A tyrosine on a strand of HigB, an mRNA interferase from Pseudomonadota, marks the site that this nanobody covers, with a methionine and a valine beside it and basic side chains around them. The structures and outcomes described here are all computed, and none rests on a binding measurement.

Target sequence: MHVITHARITEASQKWPHAQSALDGWYRIIKANDPKDFAAMKALFPAVDKVGKFYVFDIGGNKIRLIAVVMYKAKKVYIRHVLTHKEYDNENWKEG

Starting nanobody: EVQLVESGGGLVQAGGSLRLSCVASGIITNNNLLAWYRQPPGNERDWVATIFDDILDYADSVKGRFTVSRDNAKNTLYLQMNSLEPEDTATYYCWDDDTQIWGQGTLVTVSS

Modelled complex:
Amino acid sequence: MHVITHARITEASQKWPHAQSALDGWYRIIKANDPKDFAAMKALFPAVDKVGKFYVFDIGGNKIRLIAVVMYKAKKVYIRHVLTHKEYDNENWKEG
Amino acid sequence: EVQLVESGGGLVQAGGSLRLSCVASGIITNNNLLAWYRQPPGNERDWVATIFDDILDYADSVKGRFTVSRDNAKNTLYLQMNSLEPEDTATYYCWDDDTQIWGQGTLVTVSS
């Protein structure tokens, strides 16, 4: 699948250098695979959660939450937010 | 049940411009993932552009020529098409990813 955009991963890696390897790992797995639904995505990322339309990926052993929308028909993943666990628990990211 | 209605298609000469509209029966917000697709005659439906919050994404074949936008107050998605080429001839569809609903389509014909 195509990630929109890789710049969000680069920015997050600069902000949290200790998470760079985990973020790169997530990016490579997404880029190398074409899951067709949530069940297929959960097979790739067993800790992934779906909150409404949002996919919430656990990056770096619960340090970072990557929030995305997945457009399976176009084979695209749109990164909405990359948050710390604390920022995610604050739930402001659910606001439009 | 959500419905999408495209309009603004027609015949245009190469190099011309056209603006397509897609009106949704339901409320759209910045959290809706909306897209344009097109189906050239005798071909599959191809992705053209996506708008989602502040994210704008375009197929390589239309970058720099097409602009996707929306007016949430009017529940309307737009596609501004500039520098049209005969290869842009297709039926254009809007897509709402949240509801998985297609519009009826609007035909764009670009003549040389």

Numbering runs sequentially along each chain and follows no antibody scheme. In the starting model, which is the initial working design, CDR2 gathers around that tyrosine, target Y78. CDR1 and CDR3 both reach target K53, and framework aromatics rest against target M71, K73, A74 and K76.

The first variant changes N to S at position 31, F to V at 52, D to Q at 57 and D to S at 97. Binder N31 has a backbone hydrogen bond to target K53, F52 covers target V69, Y78 and R80, and D97 grazes target V70 and M71. Binder D57 touches target I4, hydrogen-bonds to Y78 and forms a salt bridge with K76. The variant ranks far worse and cannot be placed reliably. Losing the charge at 57 may contribute, but no mutation is isolated.

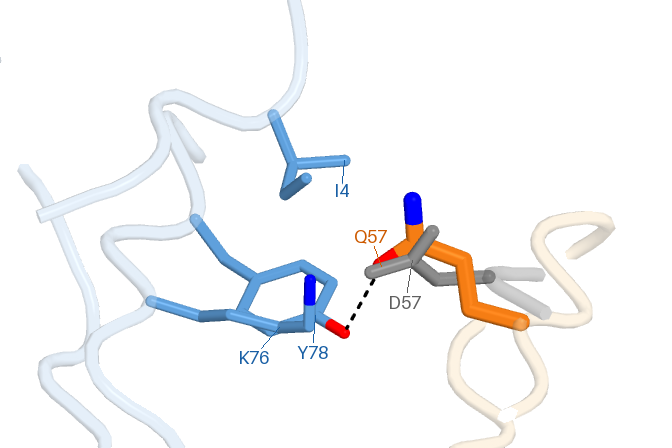
D to Q at position 57, with the old side chain in gray, the new in orange and target I4, K76 and Y78 in blue. Dashes in these pictures mark polar contacts in a single prediction; the text counts only contacts that most of the models share.

Next come N to D at position 31, L to I at 33 and I to Y at 55. The old residues meet target K53, the target's V69, M71 and Y78 patch, and target Y78, respectively. This combination comes out far behind in the prediction, with no dependable binding mode. Altered side-chain shapes may fit the patch poorly.

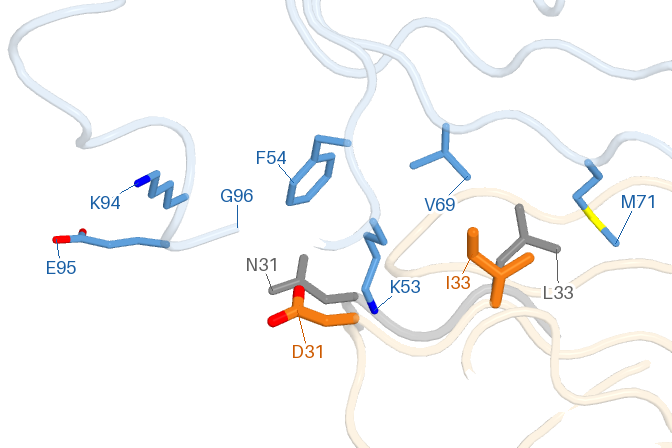
L to I at position 33 and N to D at 31, near target K53, V69 and M71.

T to R at position 50 replaces a threonine that lies against target Y78 and hydrogen-bonds to it. The variant ranks far worse, and its placement is uncertain. A long, charged side chain probably finds no room here.

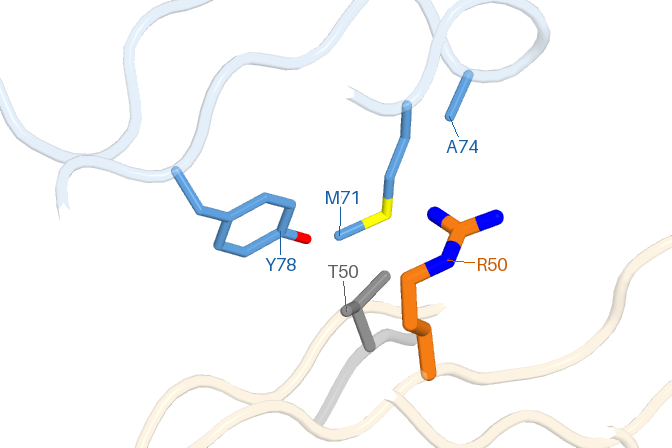
T to R at position 50, near target M71, A74 and Y78.

D to Y at position 53 exchanges an aspartate that forms a salt bridge with target R80. The variant comes out ahead in the prediction and becomes the working design. The tyrosine only brushes target R80, E95 and G96, while binder F52 gains target F54 and binder L33 loses target V69. These contacts do not readily explain the gain.

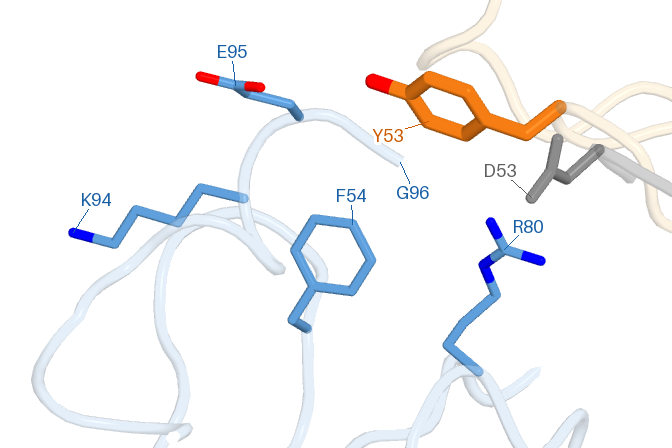
D to Y at position 53, near target R80, E95 and G96.

Another variant combines L to S at position 33, I to V at 55 and D to N at 57. Binder L33 rests on target M71, I55 on target Y78 and R80, and D57 bonds to target K76 and Y78. It ranks far worse and has no trustworthy pose. Removing both a hydrophobic contact and a salt bridge is a plausible cause.

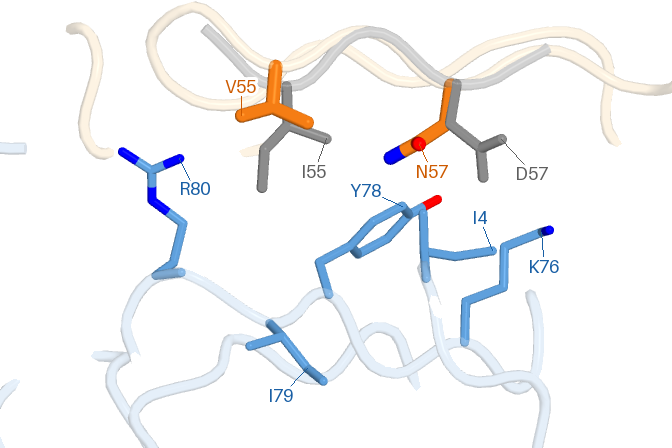
D to N at position 57 and I to V at 55, overlaid on the earlier pose with target K76, Y78 and R80.

N to F at position 32, L to I at 33, F to N at 52 and D to P at 54 follow together. In that order, the old residues graze target K53, touch M71, cover K53, F54 and V69, and pair with R80. The prediction puts this variant far behind, without a settled placement. Lost packing or a loop constrained by proline could be responsible.

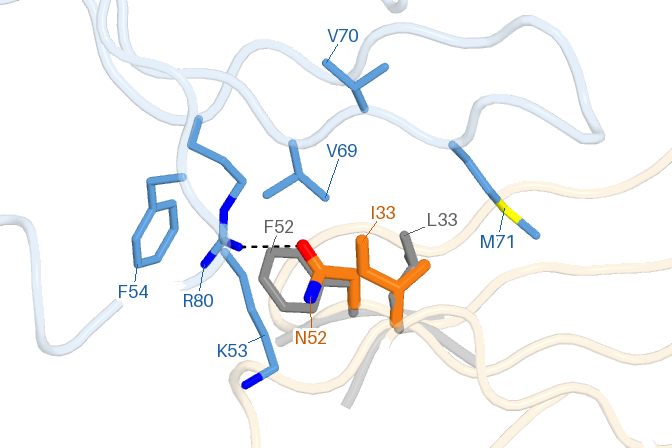
F to N at position 52 and L to I at 33, near target F54, V69 and M71.

T to L at position 50 gives the hydrogen-bond partner of target Y78 a nonpolar side chain. This ranks far worse, and no reliable complex emerges. Since leucine and arginine differ in charge but both outsize threonine, crowding is the likely shared problem.

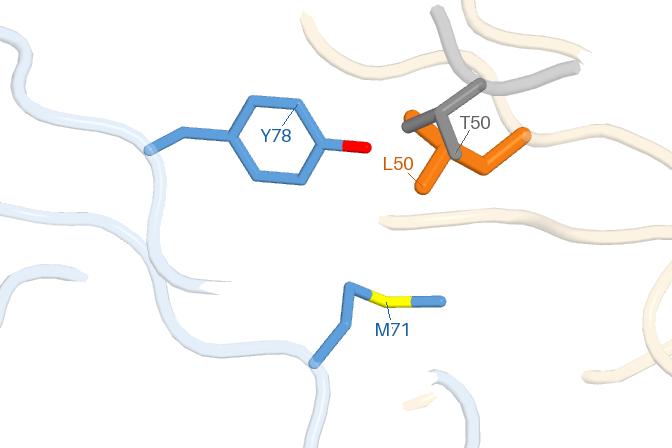
T to L at position 50, near target M71 and Y78.

I to Y at position 55, now alone, replaces a residue lying against target Y78 and R80. The variant comes out far behind in the prediction. The tyrosine reaches target H2, I4, T5 and Y78 and hydrogen-bonds to K76, but the nanobody shifts. Binder N31 trades target K53 for R80, and binder Y37 leaves target M71 and K73. The new contacts apparently fail to repay that displacement.

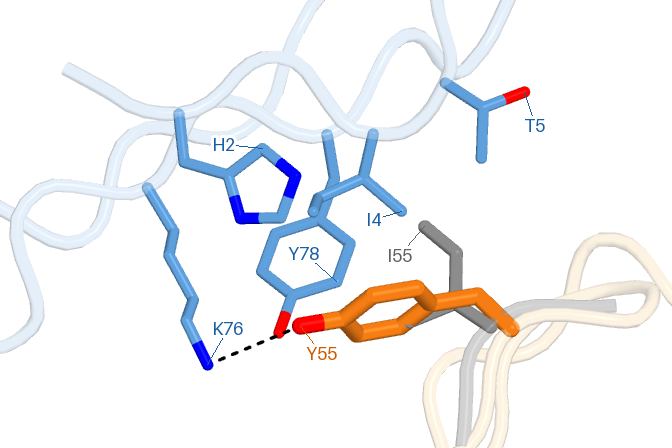
I to Y at position 55, with the old binder overlaid on the new pose near target H2, I4, T5, K76 and Y78.

The next variant carries A to P at position 35, F to Y at 52, D to M at 97 and D to Y at 98. Binder A35 and, lightly, D97 touch target M71, F52 covers target K53, F54 and V69, and D98 pairs with target K53. It ranks far worse. Binder Y52 hydrogen-bonds to the backbone of target G96 and M97 reaches target V69, but Y98 merely leans on target K53. Binder Y37, W95 and W102 all lose target K73, which, with the missing salt bridge, may account for the drop.

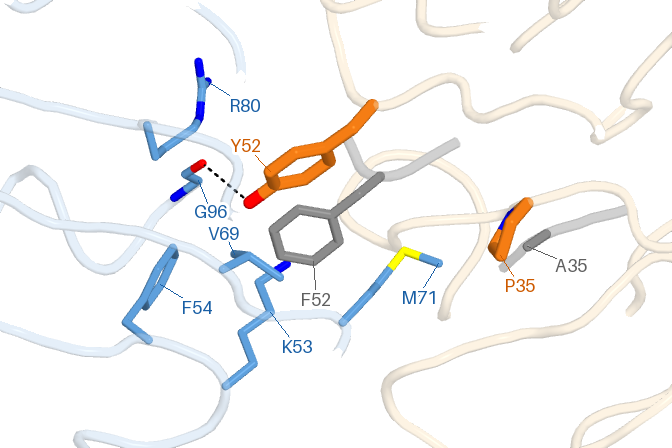
F to Y at position 52 and A to P at 35, near target V69, M71, R80 and G96.

L to F at position 33, F to H at 52 and I to D at 55 alter residues whose target contacts include M71, V69 and Y78, respectively. The variant falls far behind in the prediction, its orientation unresolved. Extra bulk at 33 or added polarity at 52 and 55 may suit this hydrophobic surface poorly.

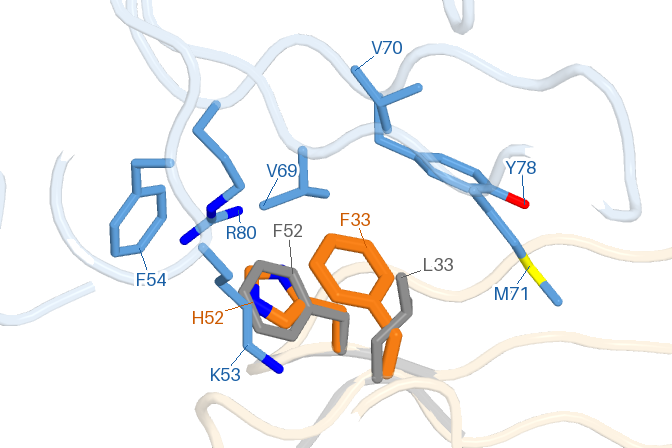
L to F at position 33 and F to H at 52, overlaid on the earlier pose with target V69, M71 and Y78.

D to E at position 98 adds one methylene to the salt-bridge partner of target K53. It ranks far worse. The bridge survives, but binder F52 moves from target K53 and F54 to Y78, and binder Y37 loses target K73. The longer side chain may seat the nanobody differently, though the contacts do not explain so large an effect.

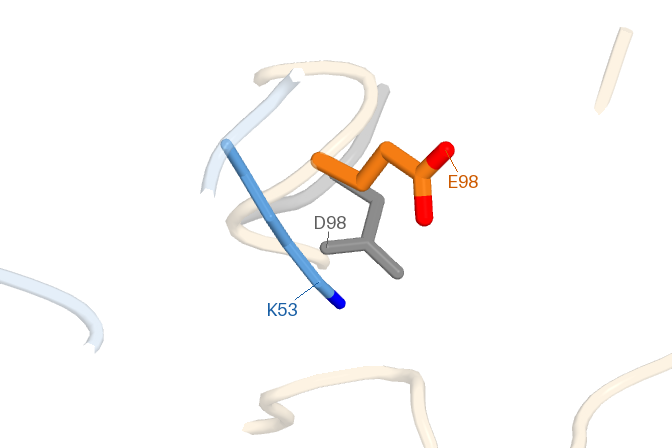
D to E at position 98, with the old binder overlaid on the new pose beside target K53.

N to W at position 31, L to F at 33, F to Q at 52 and D to S at 97 replace residues that together span target K53, F54 and V69 through M71. This set comes out far behind in the prediction and yields no credible pose. Bulk in CDR1 and polarity at 52 are both possible causes.

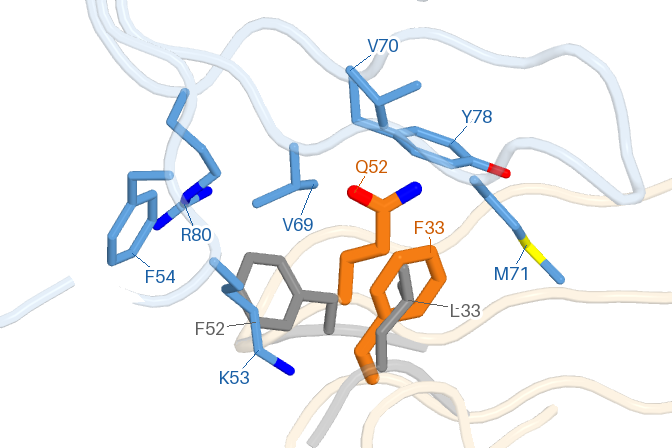
F to Q at position 52 and L to F at 33, overlaid on the earlier pose with target F54, V69 and M71.

Y to F at position 53 removes the hydroxyl from a ring that skims target R80, E95 and G96. The variant ranks about level, so the working design keeps tyrosine. Phenylalanine rests on target R80 and G96, and the hydroxyl seems to matter little.

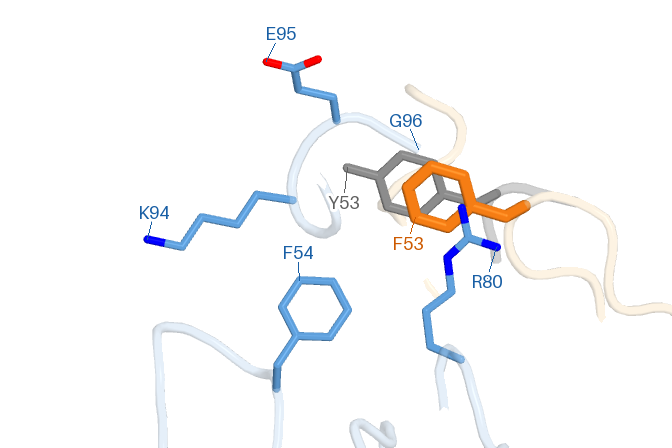
Y to F at position 53, near target R80, E95 and G96.

Y to K at position 53, I to L at 55 and D to Y at 98 change that same ring, a contact with target Y78 and R80, and the salt bridge to target K53. The result ranks far worse. The binder's new lysine touches target G96 and its leucine keeps target Y78, while Y98 finds no lasting partner. The lost bridge, or a positive charge near target R80, may be the cost.

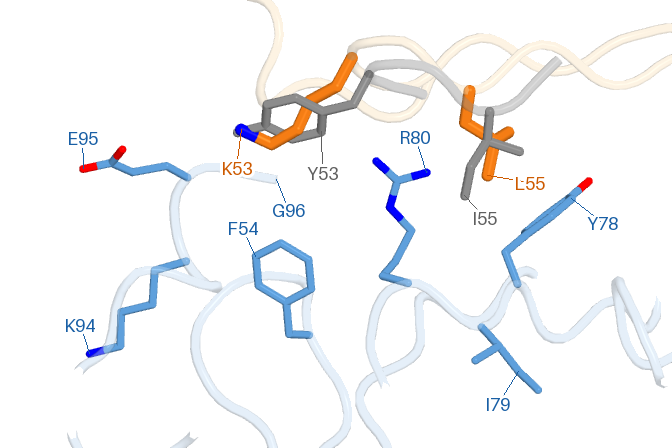
Y to K at position 53 and I to L at 55, near target Y78, R80 and G96.

Another variant joins T to E at position 29, N to H at 31, F to I at 52 and D to N at 97. Binder T29 has no stable contact, N31 bonds to target K53, F52 covers target K53, F54 and V69, and D97 grazes target V70 and M71. It ranks better, and all four mutations enter the working design. Binder H31 keeps the backbone bond to target K53 and adds packing and another hydrogen bond. Binder I52 sits on target V69 and Y78, and N97 hydrogen-bonds to the backbone of target V70 while touching M71. Any of these could underlie the gain.

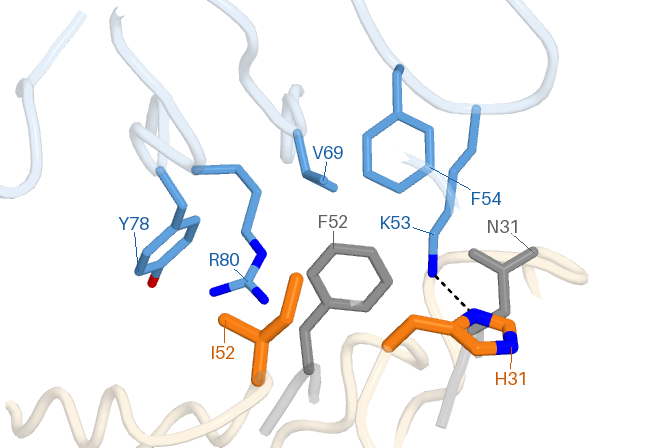
F to I at position 52 and N to H at 31, near target K53, V69 and Y78.

N to D at position 30, T to A at 50 and I to V at 55 come next. Binder N30 makes no persistent contact, whereas T50 and I55 touch target Y78, the threonine with a hydrogen bond. The variant comes out ahead in the prediction and is carried forward. Binder A50 just reaches target M71 and Y78, V55 stays on target Y78, and A35 gains contact with target M71. Smaller side chains may let the surfaces settle together, consistent with the arginine and leucine results at 50, although no mutation is isolated.

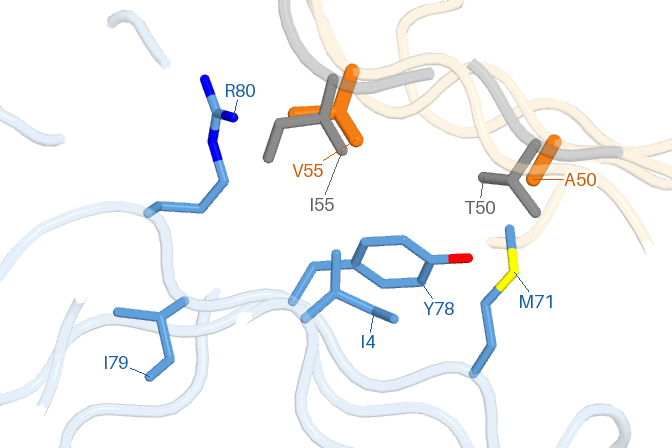
I to V at position 55 and T to A at 50, near target M71 and Y78.

Y to S at position 53 replaces a ring that now rests on target R80 and G96. The variant ranks better and becomes the working design. The serine hydrogen-bonds to target R80, which binder I52 also reaches, while binder V55 leaves target Y78. Given the aspartate, tyrosine and phenylalanine results, this position appears to prefer a neutral residue, especially a small one able to bond to the arginine.

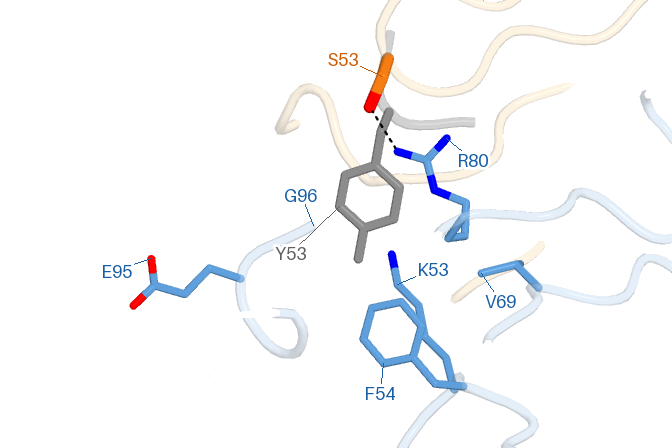
Y to S at position 53, near target R80, E95 and G96.

This working design is the best overall and ranks far better than the start, with a confidently predicted interface. It carries E29, D30, H31, A50, I52, S53, V55 and N97.

Final nanobody: EVQLVESGGGLVQAGGSLRLSCVASGIIEDHNLLAWYRQPPGNERDWVAAIISDVLDYADSVKGRFTVSRDNAKNTLYLQMNSLEPEDTATYYCWDNDTQIWGQGTLVTVSS

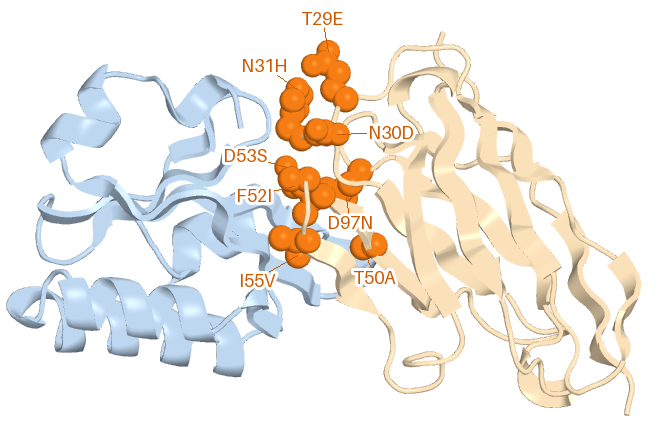
The whole final complex, with the target in pale blue, the binder in pale orange and side chains that differ from the start as orange spheres.

The predictions favor a binder that covers target V69, M71 and Y78 with modest aliphatic side chains: L33 and I52, supported by small A35 and A50. Around that patch they favor polar partners, with binder D57 engaging target K76 and Y78, H31 and D98 holding target K53, S53 bonding to target R80, and N97 meeting the backbone of target V70. The binder's framework aromatics Y37, W47, W95 and W102, never mutated here, complete the interface over target M71, K73, A74 and K76. Single mutations argue against larger residues at 50, tyrosine at 55 and a longer acid at 98. Less certainly, since the evidence comes from combinations, the predictions also disfavor polar residues at 52, replacing L33, and removing the charge at 57 or 98.